# Designing a nanobody against a DUF1905 protein

The starting design is a 113-residue nanobody modelled against a DUF1905 domain-containing protein from Cryobacterium zongtaii.

Target sequence: MGPTFTFTTALWNTESMNAWVFVSLPADQSDEIRELTDGLRVGFGSQRVRVAINDSRWATSIFPESATGRFVLPVKKAIRQAEKIDVGDTATVTVELVL

Starting design: QVQLVESGGGLVQPGRSLRLSCAASGYTIEDAIMAWYRQAPGKQRELVASILDSDETKYADSVKGRFTISRDNGKNTVYLQMNSLKPEDTAVYYCNVFLSDYWGQGTQVTVSS

This is the structural model for those sequences.
């Protein structure tokens, strides 16, 4: 059972209509995650997580965004449809690190 | 040291196919979102295709149905299969770890009679 982080933020996408939809983790939580996982992350710095939004639970990864120093979390279409959220809406997200 | 090295570009006639490869070294790609971008002369770099660590994919409308992104985690390599090539696909194609500063050097694709 790894450290858990909860935040409320808006869903966003890149400027392309066919880009992925994300939420950004807050900068302070992103810094804490980076510190907690220093030396443990593989590859290009992604981190495995378990995610909860409302009734939806799934496993995925969070990915570093170089421009902001934040981690971002993809929110797939199936999740957005189940929770009735989309780009511009806010969601309360809980992320548990899988260490 | 992390490197992304594209290959497979070239000069082809319209309607033909090419397969681009992006070999990664230094780190594994299996937990990354990988992307192909392209940049034609005088134009801004544009996202062409991307693939999540789960292998879910997305494409620019201009290439949908013609291009396929895929990956082979065992070879640490991402591919772009480009079918039914058109002159407007002429560009330098870049491999990128999505939302990062990790870019390949690019490979030229030229589609002309």
């Amino acid at each position: 059972m790894g450290p858990t982080f909860t935040f409320t933020t808006a869903l966003w996408n890149t400027e392309s209509m066919n880009a992925w939809v994300f939420v950004s983790l807050p900068a302070d939580q992103s810094d804490e995650i980076r510190e907690l996982t220093d030396g443990l992350r593989v590859g290009f710095g992604s981190q495995r997580v378990r995610v909860a939004i409302n009734d939806s639970r799934w496993a995925t990864s969070i990915f570093p965004e170089s421009a902001t120093g934040r981690f971002v979390l993809p929110v797939k279409k199936a999740i957005r449809q189940a929770e009735k959220i989309d780009v511009g809406d806010t969601a309360t997200v809980t992320v548990e690190l899988v260490l | 040291q992390v490197q992304l090295v594209e290959s497979g570009g070239g000069l082809v006639q319209p309607g033909r196919s090419l397969r681009l490869s992006c070999a990664a070294s230094g780190y594994t790609i299996e937990d990354a979102i990988m992307a192909w971008y392209r940049q034609a002369p005088g134009k801004q770099r544009e996202l062409v295709a991307s693939i999540l660590d789960s292998d879910e994919t997305k494409y620019a409308d201009s290439v949908k149905g013609r291009f396929t992104i895929s990956r082979d985690n065992g070879k640490n390599t991402v591919y772009l299969q480009m079918n039914s090539l058109k002159p407007e696909d002429t560009a330098v194609y870049y491999c990128n770890v999505f939302l990062s500063d990790y870019w390949g050097q690019g490979t030229q694709v030229t589609v002309s009679s």

Every structure and every effect on binding here is a computer prediction, with nothing measured. Numbering runs sequentially along each chain rather than by an antibody scheme.

The binder's CDR1 lies across target F44, F22 and F63, while CDR2 covers target W20 and reaches N18. In CDR3, F98 rests against target T14 and F22, and L99 and D101 make backbone hydrogen bonds to target S66. Each variant is built on the best design so far, the incumbent, and compared with it.

1. Say we swap D to N at position 53. Is the prediction a gain, a loss, or no real change in binding?

Result: A large gain, and a new incumbent. Either CDR2 residue hydrogen-bonds to target S61 and lies against F63, so the contacts do not explain the difference. Asparagine keeps aspartate's shape without its charge, which may be easier to bury beside an aromatic ring.

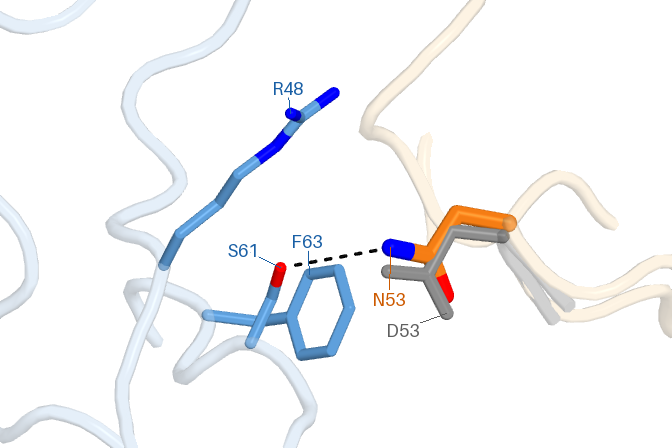
D to N at position 53 near target R48, S61 and F63, with the old side chain gray, the new one orange and target residues blue. Here and below, any dashes link polar atoms that lie close in one sampled model; some don't hold up in repeat predictions, and the text doesn't count them.

2. Weaker or stronger in the model: the binder with S to Q at position 50, N to R at position 53 and F to L at position 98?

Result: Much weaker. The original residues hydrogen-bond to target W20 and S61 and cover F63, T14 and F22. The variant cannot be placed reliably on the target, and no single swap can be blamed.

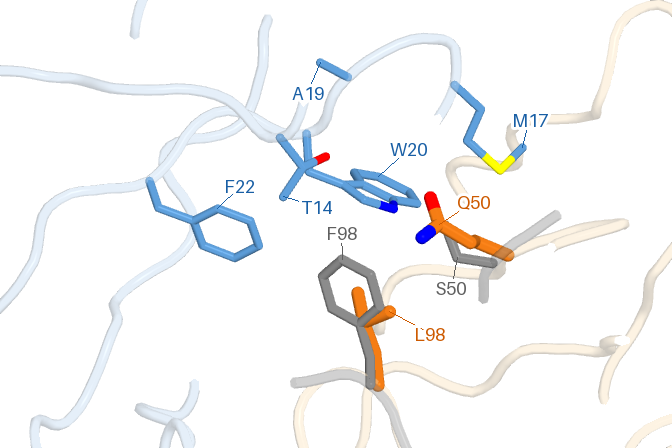
S to Q at position 50 and F to L at position 98, with target T14, W20 and F22.

3. Do I to F at position 33 and S to T at position 100 improve predicted recognition?

Result: Yes, and both are carried forward. Binder I33 touches target F22 and F63, whereas F33 also reaches W20, plausibly filling this aromatic patch better. Position 100 stays marginal, and binder Y27 and T28 gain contact with target V42. The ring is the likelier cause, though it is not tested alone.

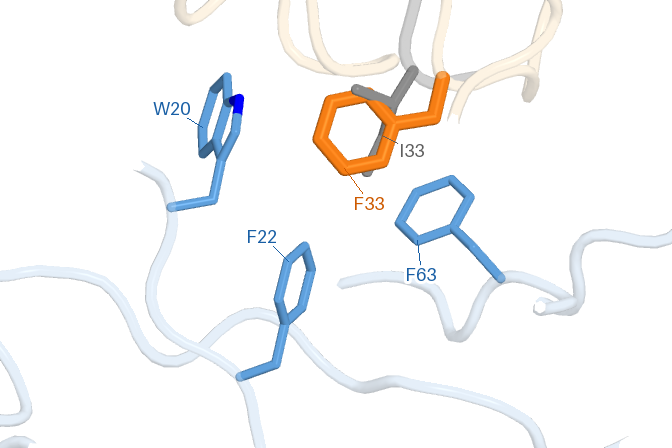
I to F at position 33, with target W20, F22 and F63.

4. Is the binder expected to bind better with F to P at position 33 and F to L at position 98?

Result: No, far worse. Binder P33 keeps target F63 but loses W20 and F22. Where binder F98 sits against target T14, W20 and F22, L98 only grazes the aromatic pair. Removing both rings probably leaves this patch poorly covered.

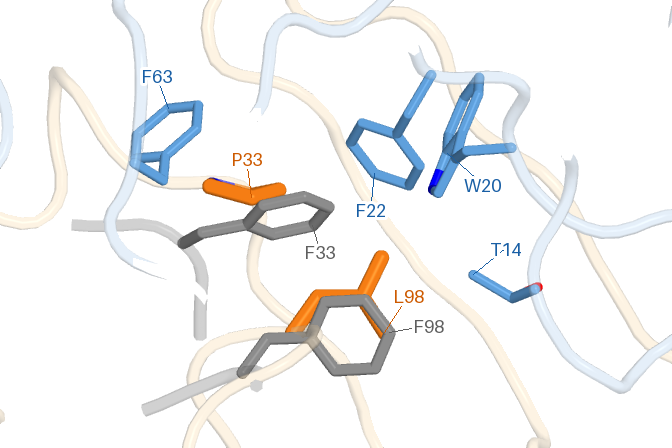
F to P at position 33 and F to L at position 98, with target W20, F22 and F63.

5. How do F to D at position 98 and T to V at position 100 alter the modelled interaction?

Result: It is greatly diminished, and no dependable binding arrangement emerges. Binder T100 hardly meets the target, so suspicion falls on D98, which puts a charge where a ring lay against target W20 and F22.

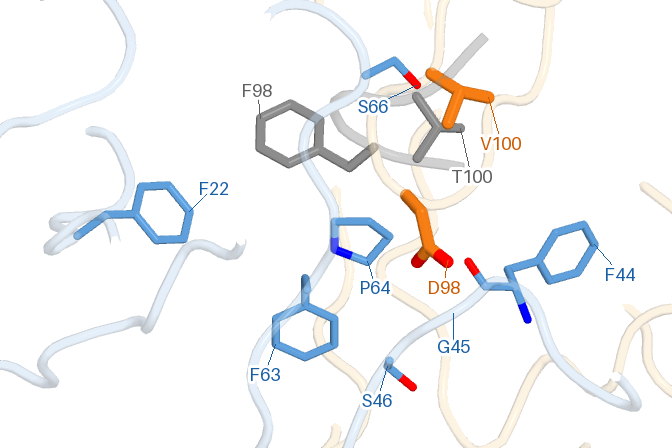
F to D at position 98 and T to V at position 100, overlaid on the incumbent's pose near target F22, F63, P64 and S66.

6. For predicted binding, is E to D at position 56 an upgrade or a downgrade?

Result: Neither, so the incumbent stays. The shorter CDR2 acid still meets target W20 and adds a salt bridge to target K76, while binder S50 loses its packing against that tryptophan. An exposed salt bridge may earn little, since water already satisfies both charges.

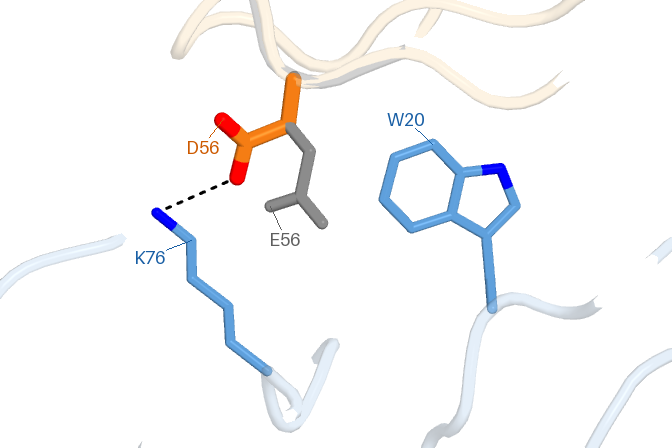
E to D at position 56, with target W20 and K76.

7. Say we swap D to N at position 101. Gain, loss, or no real change in computed binding?

Result: No real change. The hydrogen bond to target S66 uses the binder's backbone, which may be why either side chain serves. A new hydrogen bond from binder Y102 to target R41 brings no evident benefit.

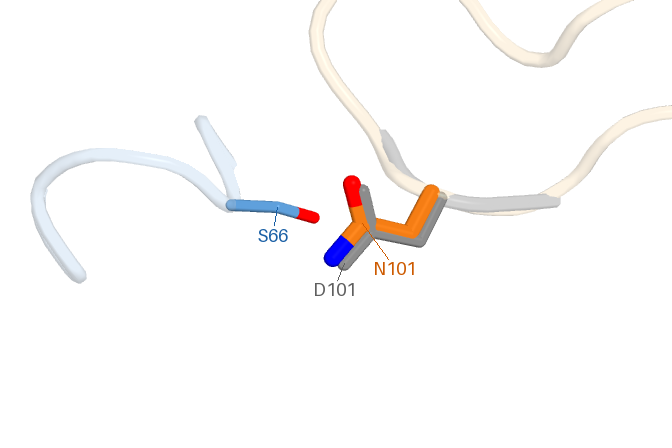
D to N at position 101, with target S66.

8. Weaker or stronger, as predicted: the binder with N to P at position 53, S to D at position 54 and E to D at position 56?

Result: Stronger, and all three join the incumbent. Binder P53 gives up the hydrogen bond to target S61 but stays against F63. Position 54, previously without a steady partner, now forms a salt bridge to target K76, as does binder D56. The paired acids plausibly suit that lysine, although D56 alone makes no difference in variant 6.

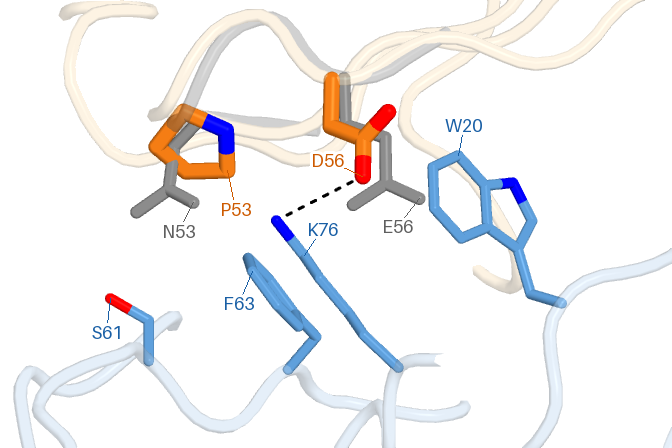
N to P at position 53 and E to D at position 56, with target W20, S61, F63 and K76.

9. Does F to P at position 33, on its own, improve modelled recognition?

Result: No, it worsens sharply. Target W20 and F22 again lose this partner, leaving only F63, and binder L52 also slips off target F63. Here the swap is isolated. Proline probably covers too little of the patch and may also distort the backbone.

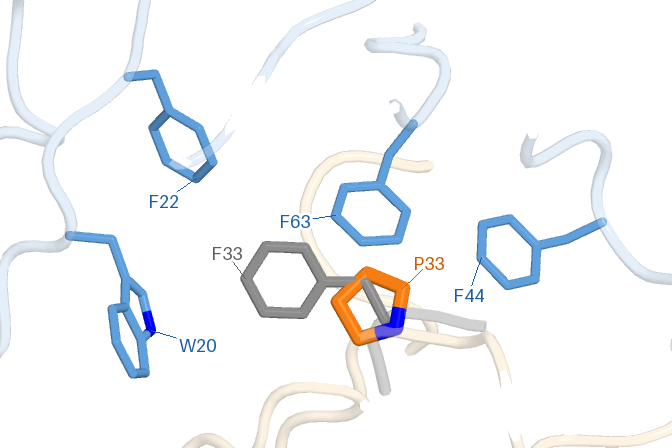
F to P at position 33, with target W20, F22, F44 and F63.

10. Is binding predicted to be better with P to G at position 53?

Result: No, worse. Proline leans on target F63, while glycine, lacking a side chain, makes no lasting contact. Both the lost packing and a more flexible CDR2 could contribute.

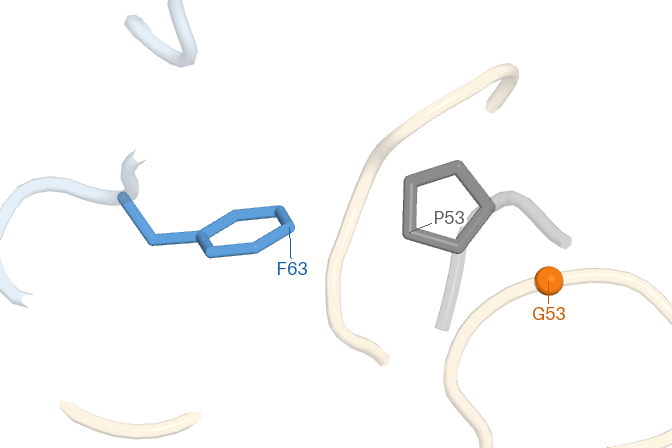
P to G at position 53, with target F63.

11. How do D to G at position 31, F to L at position 33 and T to S at position 100 alter the computed interaction?

Result: They leave it about the same. Binder L33 still reaches target W20, F22 and F63, suggesting that coverage matters more than aromaticity. Binder G31 loses the salt bridge to target R48 but keeps its backbone bond to S46, and position 100 remains peripheral.

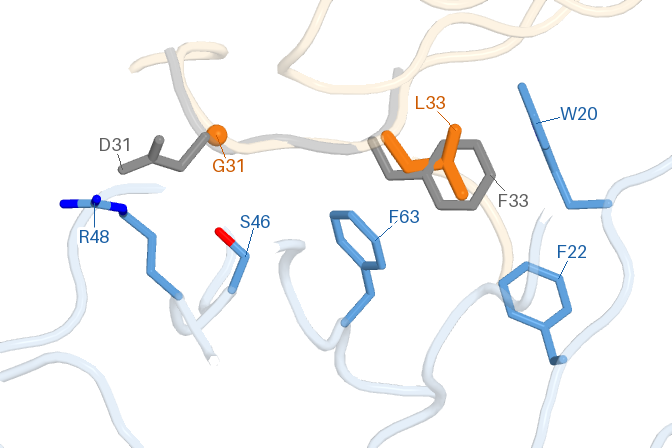
D to G at position 31 and F to L at position 33, with target W20, F22, S46, R48 and F63.

12. Do A to P at position 32, L to Y at position 52 and L to F at position 99 make a predicted upgrade or downgrade?

Result: A large downgrade. Binder F99 reaches more of the target, adding W12, F22 and V72, but loses the backbone bond to S66. Binder Y52 trades target F63 for K76, P32 loses alanine's light contacts, and neighbouring D31 loses its backbone bond to target S46. Extra bulk or the proline may be displacing the loops.

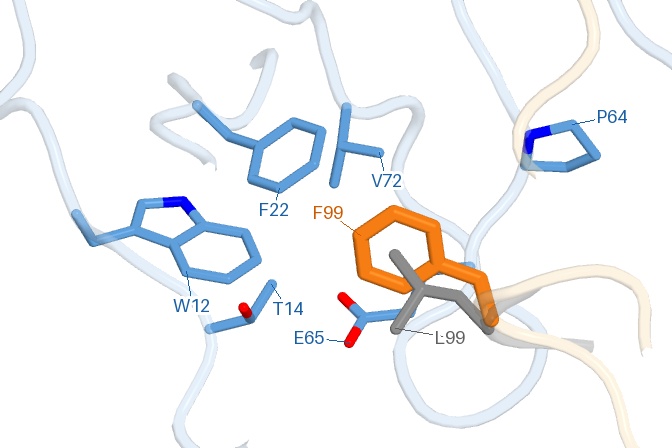
L to F at position 99, with target W12, F22, E65 and V72.

13. Say we swap Y to R at position 27, I to F at position 29 and Y to F at position 102. Gain, loss, or no real change in expected binding?

Result: No real change. Binder R27 covers less of the target's R41 to F44 loop but hydrogen-bonds to the G43 backbone. Binder F29 packs more closely on target F44, and binder F102 keeps that contact while losing the bond to target R41. These shifts may offset one another.

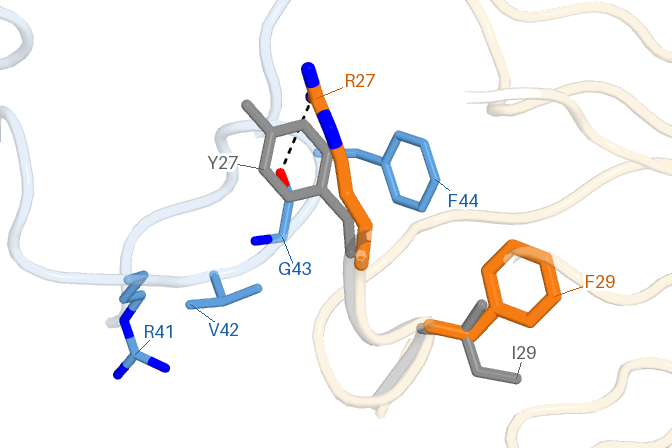
Y to R at position 27 and I to F at position 29, with target R41, V42, G43 and F44.

14. Weaker or stronger in the model: the binder with K to E at position 58 and Y to R at position 102?

Result: Much weaker. Binder E58 keeps target A19 and W20 but loses N18. Binder R102 only brushes target F44 and no longer bonds to R41. Since variant 13 tolerates losing that bond, the missing ring or the altered charges are likelier causes.

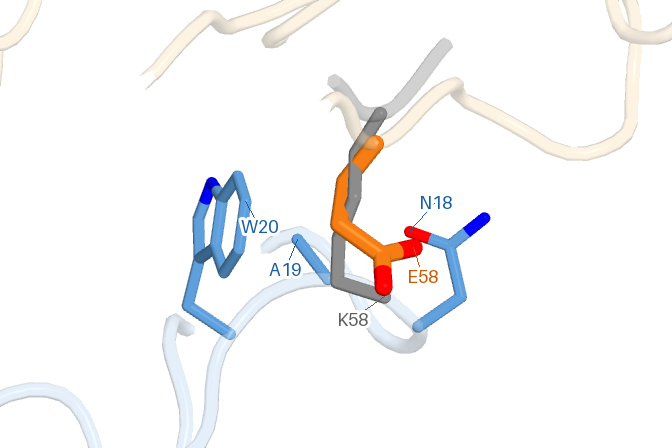
K to E at position 58, with target N18, A19 and W20.

15. Does Y to H at position 27 improve predicted recognition?

Result: No; it is essentially unaffected. The smaller ring lets go of target R41 and V42, stays against G43 and F44, and hydrogen-bonds to the G43 backbone. Tyrosine's full reach appears dispensable.

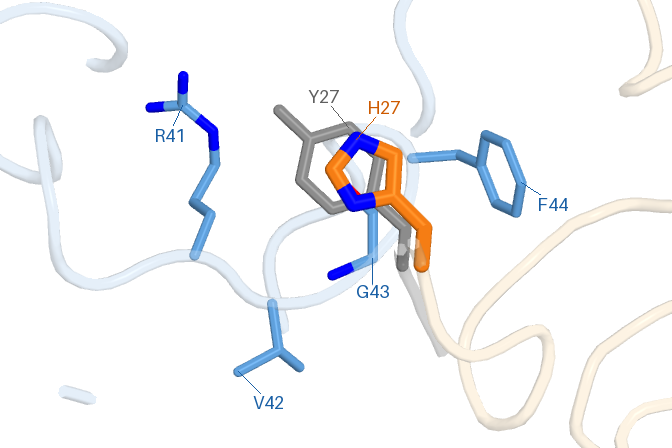
Y to H at position 27, with target R41, V42, G43 and F44.

16. Is the binder expected to bind better with Y to L at position 27 and F to W at position 98?

Result: No, far worse. Binder L27 keeps only target G43 and F44, while W98 extends from target F22 to T14 and W20. The contacts do not readily explain so large a drop. Tryptophan may crowd the patch, or leucine may lack the polar group that the other residues tried at position 27 offer.

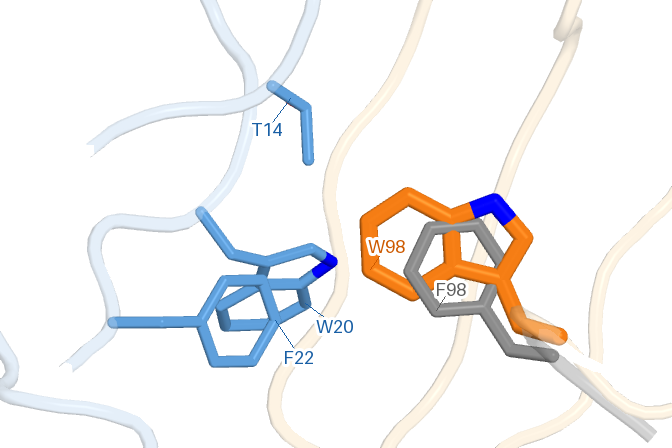
F to W at position 98, with target T14, W20 and F22.

17. How do P to R at position 53 and D to Q at position 56 alter the modelled interaction?

Result: It is diminished. Binder R53 bonds to target S61 but leaves F63 and brings a positive charge near target R48. The salt bridges from binder positions 54 and 56 to target K76 both vanish. Each swap seems a poorer match for this positively charged region.

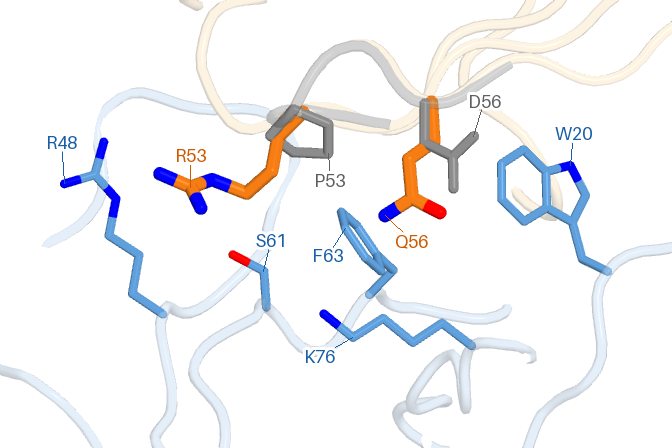
P to R at position 53 and D to Q at position 56, with target R48, S61, F63 and K76.

18. For computed binding, are T to I at position 57, T to S at position 100 and Y to H at position 102 an upgrade or a downgrade?

Result: A downgrade. Positions 57 and 100 only skim the target before and after. Binder H102 stays on target F44 but loses the bond to R41. Its smaller, more polar ring may pack less well, though the swaps are not separated.

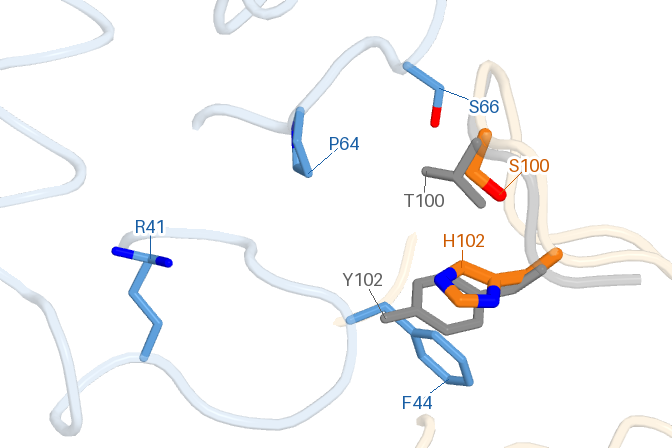
T to S at position 100 and Y to H at position 102, with target R41, F44, P64 and S66.

19. Say we swap T to A at position 57. Is the prediction a gain, a loss, or no real change?

Result: No real change. Either residue makes only glancing contact with target W20, so there is probably little to lose. The hydrogen bond from binder D61 to target N18 disappears without evident cost.

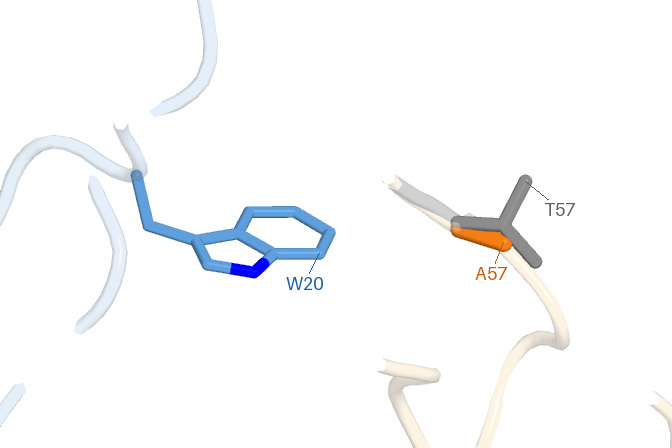
T to A at position 57, with target W20.

The best design overall is variant 8, which carries F33, P53, D54, D56 and T100. Its interface is modelled with confidence, and its predicted binding is far better than the starting design's.

Final design: QVQLVESGGGLVQPGRSLRLSCAASGYTIEDAFMAWYRQAPGKQRELVASILPDDDTKYADSVKGRFTISRDNGKNTVYLQMNSLKPEDTAVYYCNVFLTDYWGQGTQVTVSS

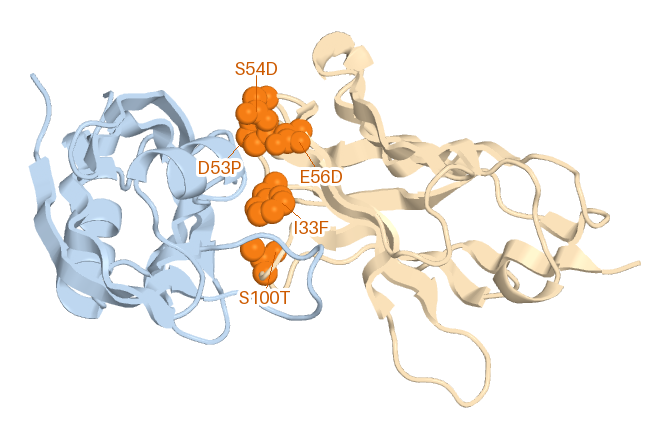
The whole final complex, with the target pale blue, the binder pale orange and side chains that differ from the start as orange spheres.

What does this target want from a binder? The predictions favor hydrophobic cover over target W20, F22 and F63. That means phenylalanine at binder position 33, with leucine tolerated in one combination, supported by L52, P53 and F98. Every variant replacing F98 fares far worse, though each also carries other swaps.

They also favor acids at binder positions 54 and 56, facing target K76, and an uncharged side chain at position 53. Around target F44, they favor tyrosine or phenylalanine at binder position 102 and accept tyrosine, histidine or arginine at 27. The backbone bonds from binder positions 31 and 99 to target S46 and S66 appear worth preserving, while binder positions 57 and 100 make little contact.

The predictions argue against proline at binder position 33 and glycine or aspartate at 53. Less certainly, because the swaps come in groups, they discourage arginine at 53 or 102, glutamate at 58, proline at 32 and extra bulk at 52, 98 or 99. Touching more of the target does not by itself improve predicted binding.